Designing a nanobody against a bacterial DUF5619 domain-containing protein

This site on a bacterial DUF5619 domain-containing protein mixes oily, polar and charged groups across helices, strands and loops. A binder must cover the oily parts while finding partners for the polar groups it takes away from water. All structures and binding outcomes here are computed predictions, not measurements.

Target sequence, possibly one domain of the protein: MRTINIKLEGEAVDYRQAAELAKSKAEREMPEAMLIAWNDRQRDIHSPSCLKCEIRNEAGWEIYGRNHGGCLRISVNDDDFVFIYGTL

Starting nanobody: QVQLVESGGGLVQPGGRLRLSCAASGFTFPILHVQWYRQSPGTERELVAAINMMMGTTDYGDSVKGRFTISRDNAKTTVYLEMNSLKPEDTATYYCSADDQFGPYWGRGTQVTVSS

This is the structural model for those sequences.
Amino acid sequence: MRTINIKLEGEAVDYRQAAELAKSKAEREMPEAMLIAWNDRQRDIHSPSCLKCEIRNEAGWEIYGRNHGGCLRISVNDDDFVFIYGTL
Amino acid sequence: QVQLVESGGGLVQPGGRLRLSCAASGFTFPILHVQWYRQSPGTERELVAAINMMMGTTDYGDSVKGRFTISRDNAKTTVYLEMNSLKPEDTATYYCSADDQFGPYWGRGTQVTVSS
């Protein structure tokens, strides 16, 4: 899965800012970009919200993203926020 | 404003069938995932079923595989849980949850009671 890292310096970045930045980047990288999974480490919230990871080195939302058509992983501020995009 | 409304719960005998509905409204961003959870008094919420709203792929809790089916309507505004071969252990409040790009939202729940 291809990874793009975005680093924002200065003021603290919240989830909404990170999500909008990731969406804009994904849409520039591929047609019909679709958000499949995401993680907000600061709030310990992720989507799909129901998944638990049985593999200790990889979170369930990462596994879900990879297994459900994810092809672009966008990391904001060293994985403070992660967005996994794919296409249909 | 975002709203999720569950319906279709009720009292049913063991071996019976029910269909729960989760009607979504007020979302301004695409709904990514919808999940059904259930909870009995004194227990933690347990995942029952989940559906990816764009791809239609589904996931189920081990205790309901083969008995329950999650699906969506063509307009993607309502998600269903078809419950077959119901057991007393399925008695719980069933909650719908939906995620958009900003986080999960929850409904108020609908009661399902499976008893003789």
């Amino acid at each position: 899965m291809r990874t793009i890292n975005i680093k924002l310096e200065g003021e603290a970045v919240d989830y909404r800012q990170a999500a909008e930045l990731a969406k804009s980047k994904a849409e520039r990288e591929m047609p019909e970009a679709m958000l499949i999974a995401w993680n907000d480490r600061q709030r310990d919230i992720h989507s799909p919200s129901c998944l638990k990871c049985e593999i200790r080195n990889e979170a369930g939302w990462e596994i879900y993203g990879r297994n459900h058509g994810g092809c672009l992983r966008i990391s904001v501020n060293d994985d403070d926020f992660v967005f996994i995009y794919g296409t249909l | 404003q975002v709203q999720l409304v569950e319906s279709g719960g009720g009292l049913v005998q063991p071996g019976g069938r029910l269909r729960l509905s989760c009607a979504a409204s007020g979302f301004t961003f695409p709904i990514l995932h919808v999940q059904w959870y259930r909870q009995s008094p004194g227990t933690e919420r347990e995942l029952v079923a989940a559906i990816n709203m764009m791809m239609g792929t589904t996931d189920y809790g081990d205790s309901v595989k083969g008995r329950f089916t999650i699906s969506r309507d063509n307009a993607k505004t309502t998600v269903y849980l078809e419950m077959n071969s119901l057991k007393p252990e399925d008695t719980a409040t069933y909650y719908c949850s939906a995620d958009d790009q900003f986080g999960p939202y929850w409904g108020r729940g609908t009661q399902v009671t499976v008893s003789s």

Numbering is sequential along each chain, rather than by an antibody scheme. Substitutions always belong to the binder, whose variable loops are CDR1, CDR2 and CDR3. The starting design has no reliable placement on the target, so its contacts are unknown.

Q: What does D99R+Q101N do, reversing a charge and shortening an amide in CDR3?

A: The candidate is less likely to bind than the start, by the model. It too lacks a reliable placement, so no contacts explain the drop.

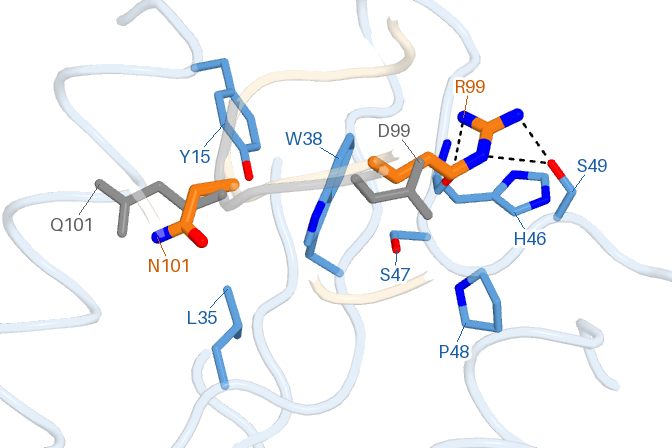
D99R+Q101N near target Tyr15, Trp38 and Ser47, with old side chains in gray, new ones in orange and target residues in blue. Here and below, any dashes link polar atoms that lie close in one sampled model; the description keeps to bonds found in a majority of the models.

Q: How does D59G+D99N fare, removing negative charges from CDR2 and CDR3?

A: Computed binding goes down. The position on the target is still unresolved, leaving the cause unclear.

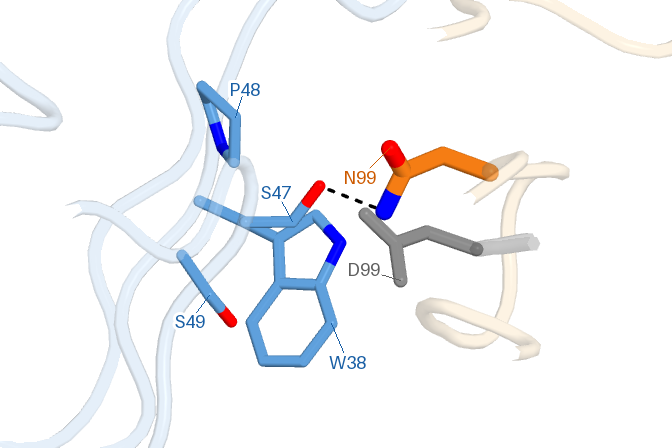
D99N with target Trp38, Ser47, Pro48 and Ser49.

Q: What about Q35R+M55S, which adds a positive charge to CDR1 and shrinks an oily CDR2 residue?

A: The pair is predicted to impair binding. No dependable complex emerges to show why.

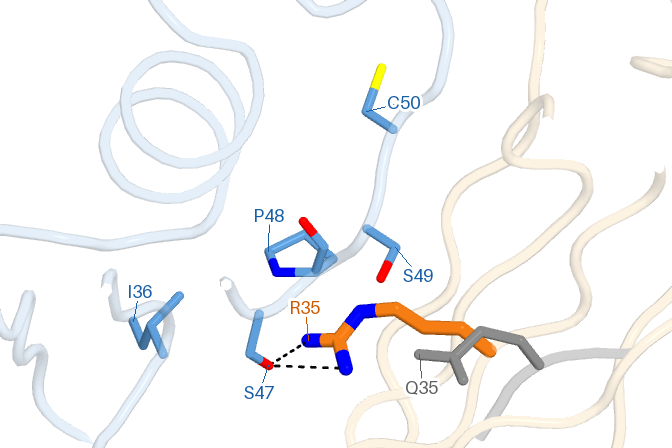
Q35R with target Ile36, Ser49 and Cys50.

Q: What happens with N52F+F102P, adding an aromatic ring to CDR2 and removing one from CDR3?

A: This candidate is far more likely to bind, by the model, and becomes the best design so far. It settles into a defined position, with Phe52 against target Met34 and Ile36 and Pro102 just brushing target Arg43 and Ile45. Covering those oily strand residues with a ring is a plausible source of the gain, though neither substitution is tested alone.

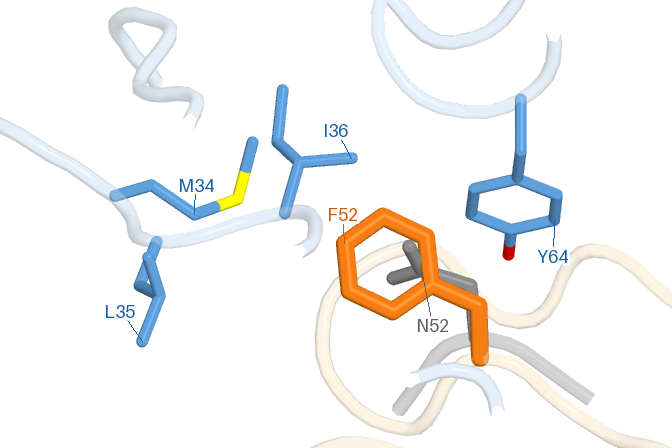
N52F with target Met34, Leu35, Ile36 and Tyr64.

Q: What follows from H33N+A50K+F52L?

A: In CDR1, His33 hydrogen-bonds to the backbone of target Ile36 and rests against target Ser47, Pro48 and Tyr64. In CDR2, Ala50 grazes target Cys50 and Phe52 covers target Met34 and Ile36. Computed binding goes down sharply, and the model can no longer place the binder. Losing both rings may leave the interface poorly filled, while lysine may be too long for its spot.

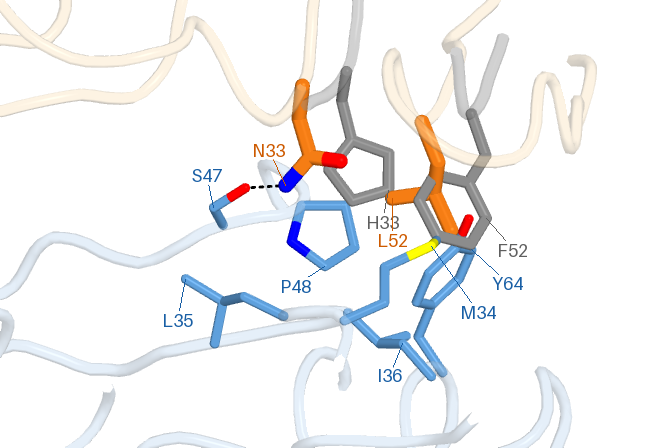
H33N+F52L with target Met34, Ile36, Pro48 and Tyr64.

Q: How does F52L+D99K compare?

A: Phe52 lies on target Met34 and Ile36, while Asp99 hydrogen-bonds to target Ser47 and Ser49 and sits against Pro48 between them. The substitutions are predicted to impair binding severely, and no reliable placement remains. Leucine may not fill the ring's space, and lysine may crowd the serines.

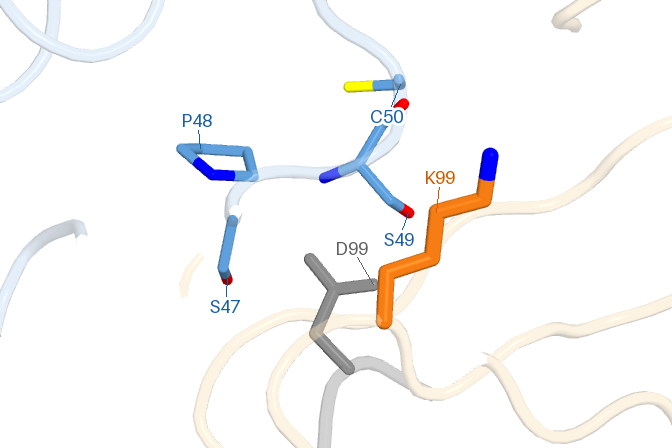
D99K laid onto the earlier design's pose, with target Ser47, Pro48, Ser49 and Cys50.

Q: And L32Y+F52D?

A: Leu32 in CDR1 meets target Leu35, next to the patch under Phe52. The candidate is much less likely to bind, by the model, and its position becomes uncertain. Burying aspartate against oily residues is probably costly, although the bulkier tyrosine could contribute.

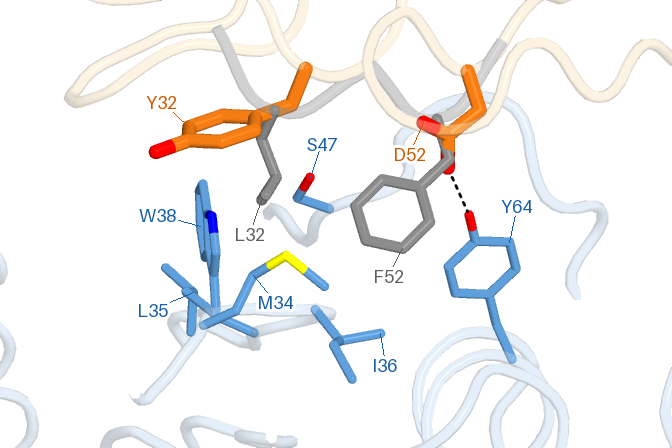
L32Y+F52D with target Met34, Leu35 and Ile36.

Q: What is the effect of H33W+P102T?

A: His33 bonds to the backbone of target Ile36, whereas Pro102 only skims target Arg43 and Ile45. Computed binding goes down steeply, with no trustworthy complex left. Tryptophan may be too large to reproduce the histidine's fit, but threonine's share cannot be separated.

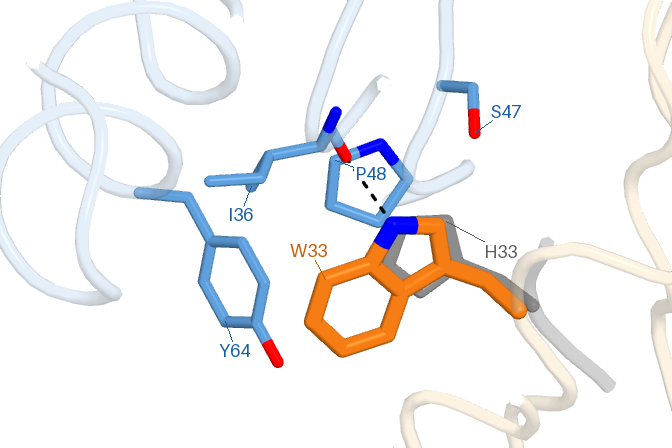
H33W with target Ile36, Ser47, Pro48 and Tyr64.

Q: Where does Q35W+Q101S lead?

A: Gln35 rests on target Cys50, and Gln101 on target Tyr15. The pair is predicted to impair binding greatly, and the defined placement disappears. Tryptophan could crowd the target's loop, while serine may fall short of the tyrosine.

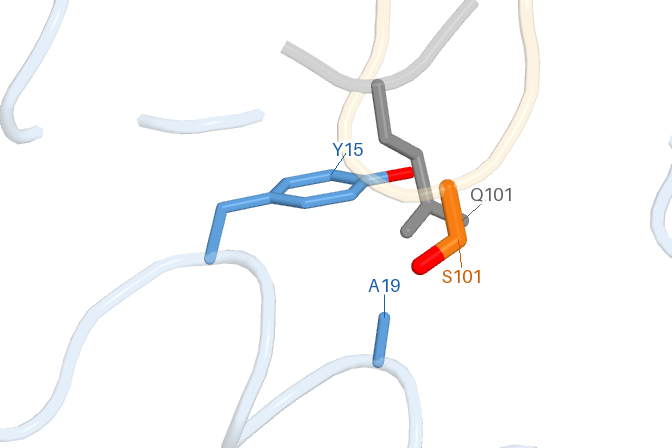
Q101S with target Tyr15 and Ala19.

Q: What comes of F52E+D100L+G103N?

A: Phe52 covers target Met34 and Ile36; Asp100 and Gly103 make glancing contact with target Trp38 and Ile45, respectively. By the model, this candidate is far less likely to bind and cannot be positioned reliably. An acid on the oily patch is again a suspect, though the CDR3 substitutions may also matter.

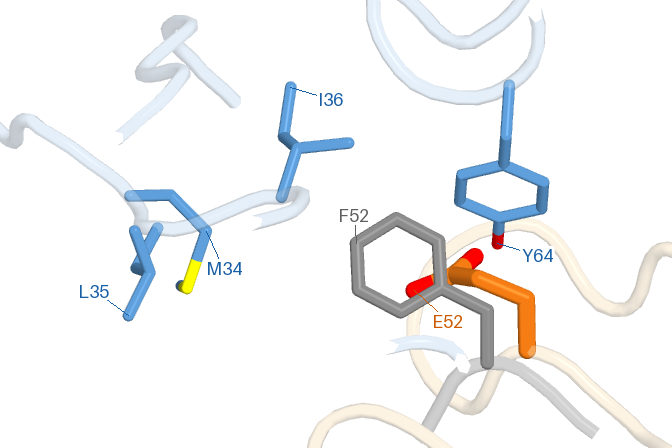
F52E with target Met34, Ile36 and Tyr64.

Q: What does P102F+P104V do to CDR3?

A: Pro102 lightly contacts target Arg43 and Ile45, and Pro104 lies against target Ser49. Computed binding goes up, making this the best design so far. The restored Phe102 lies on target Tyr15, Arg16 and Ala19, and its backbone hydrogen-bonds to target Arg43. Val104 still meets target Ser49.

Elsewhere, the backbones of binder Asp100 and Gln101 bond to target Trp38 and Tyr15, respectively, and framework Tyr37 reaches target Cys50. Asp99 and Gln101 lose some snug contact. Removing the prolines probably lets the loop reshape and lay its ring on the helix. This also suggests that Phe52 drove the earlier gain.

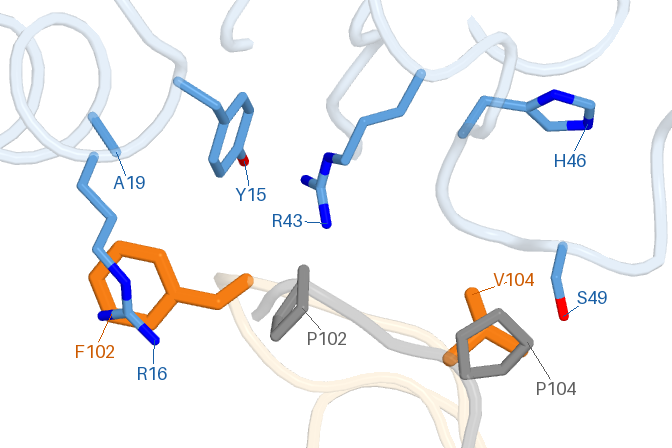
P102F+P104V with target Tyr15, Arg16, Ala19, Arg43 and Ser49.

Q: How does F52P+F102N turn out?

A: Phe52 covers the target's oily strand patch, and Phe102 its helix around Tyr15. Replacing them is predicted to impair binding heavily. Pro52 only grazes target Tyr64, and Asn102 keeps just the backbone bond to target Arg43. His33 gains a hydrogen bond to target Tyr64, while Thr57 leaves target His68. Uncovering both surfaces probably explains the loss.

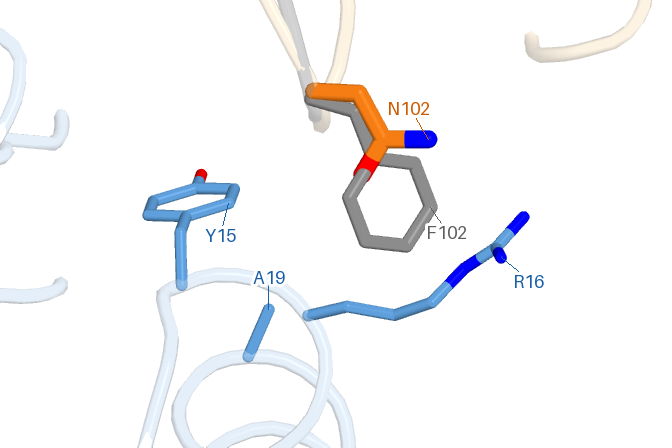
F102N with target Tyr15, Arg16 and Ala19.

Q: What about F52N+D99T+V104P?

A: Phe52 sits on target Met34 and Ile36, Asp99 bonds to target Ser47 and Ser49, and Val104 touches that same Ser49. Computed binding goes down a long way, and the placement is again unresolved. Pro104 was compatible with a defined complex earlier, so losing the ring seems a likelier cause, with threonine's role unknown.

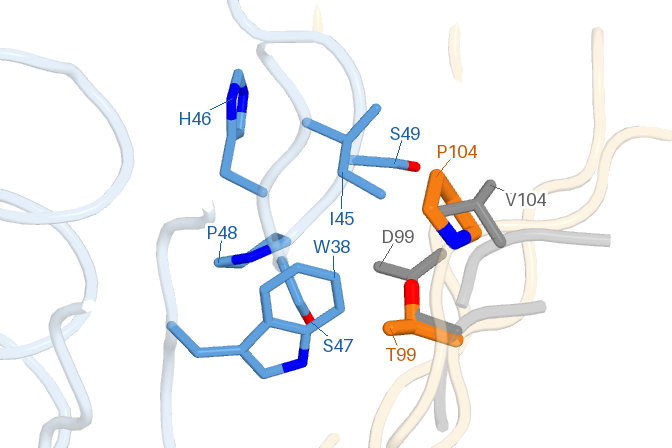
D99T+V104P with target Trp38, Ser47, Pro48 and Ser49.

Q: What happens with F52L+D99A?

A: These replace the ring on target Met34 and Ile36 and the acid bonded to target Ser47 and Ser49. The candidate is much less likely to bind, by the model. Leu52 leaves the patch and only brushes target Tyr64 and His68, while Ala99 skims target Ser47. His33 gains a bond to that serine, but Gln35 loses its bond to target Ser49, and Val104 its contact there. Oiliness alone may be insufficient at position 52, though Asp99's bonds vanish too.

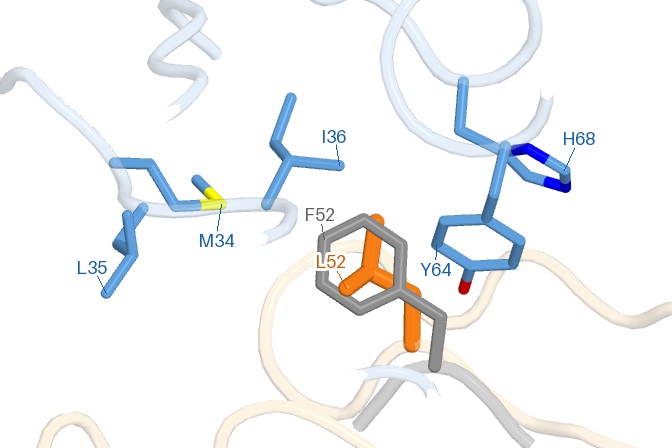
F52L with target Met34, Ile36, Tyr64 and His68.

Q: How does T57S+G103P fare?

A: Thr57 in CDR2 leans on target His68, and Gly103 is in faint contact with target Trp38 and Arg43. The substitutions are predicted to impair binding strongly. Ser57 now only grazes target His68, and Pro103 target Arg43. Neighboring Phe102 loses its contact with target Ala19 and its backbone bond to target Arg43. Proline may distort the loop, and losing threonine's methyl group may add to the cost.

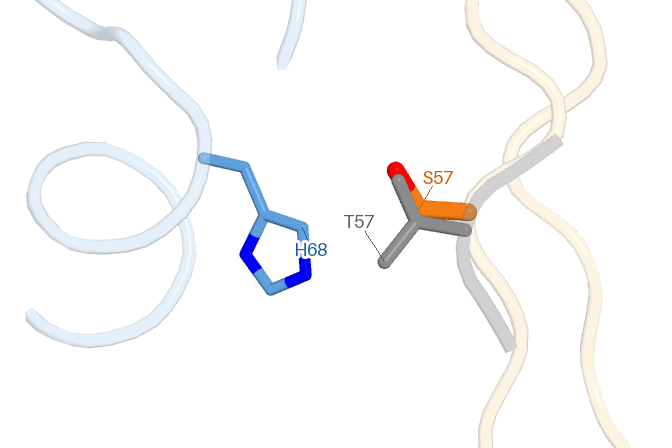
T57S with target His68.

Q: What does D99A+Q101E+G103D bring?

A: Asp99 bonds to target Ser47 and Ser49, the backbone of Gln101 bonds to target Tyr15, and Gly103 brushes target Trp38 and Arg43. Computed binding goes up, and these substitutions are kept. Glu101 retains the backbone bond and forms a salt bridge with target Lys23, while Asp103 forms one with target Arg43. Ala99 only skims target Ser47.

Binder Gln35 and Tyr37 leave target Cys50 and now hydrogen-bond to target Ser49, Gln35 through the serine's backbone. The charge pairs plausibly outweigh Asp99's lost bonds, although no substitution is isolated. Alanine's tolerance here also points toward leucine as the trouble in F52L+D99A.

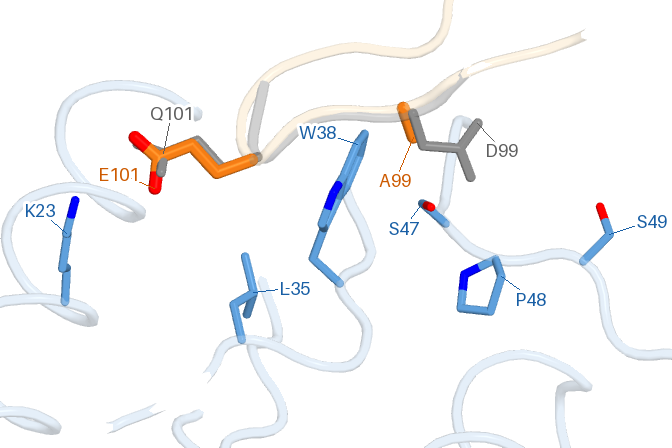
Q101E+D99A with target Lys23, Trp38, Ser47 and Ser49.

That candidate is the best overall. It carries N52F+D99A+Q101E+G103D+P104V relative to the start, has a confidently modelled interface, and is far more likely to bind, by the model.

Final nanobody: QVQLVESGGGLVQPGGRLRLSCAASGFTFPILHVQWYRQSPGTERELVAAIFMMMGTTDYGDSVKGRFTISRDNAKTTVYLEMNSLKPEDTATYYCSAADEFDVYWGRGTQVTVSS

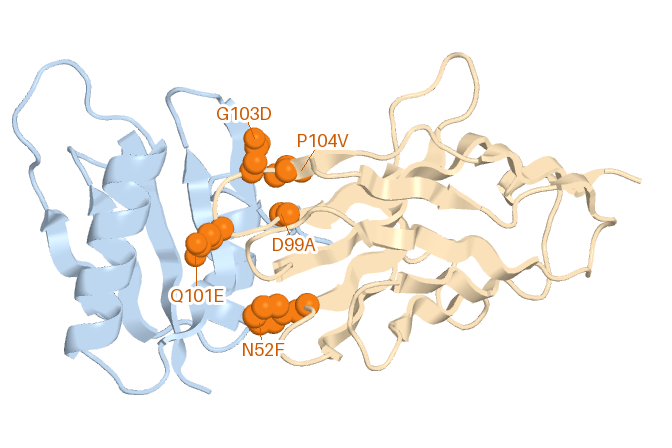
The whole final complex, with the target in pale blue, the binder in pale orange and side chains that differ from the start as orange spheres.

So what does this target want? The predictions favor an aromatic ring at binder position 52 over target Met34 and Ile36, flanked by binder Leu32, Met54 and Met55, and another at 102 against the helix bearing target Tyr15, Arg16 and Ala19. They favor acids at 101 and 103, facing target Lys23 and Arg43. Binder His33 bonds to the backbone of target Ile36, binder Gln35 and Tyr37 supply polar partners for target Ser49, and binder Val104 ends up against target Trp38. Position 99 can be small.

The predictions argue against smaller or charged residues at 52, tryptophan at 33 or 35, positive charge at 99 and prolines from 102 to 104, although each was tested only alongside other substitutions. One possible repulsion remains untested, between binder Lys65 and target Lys52.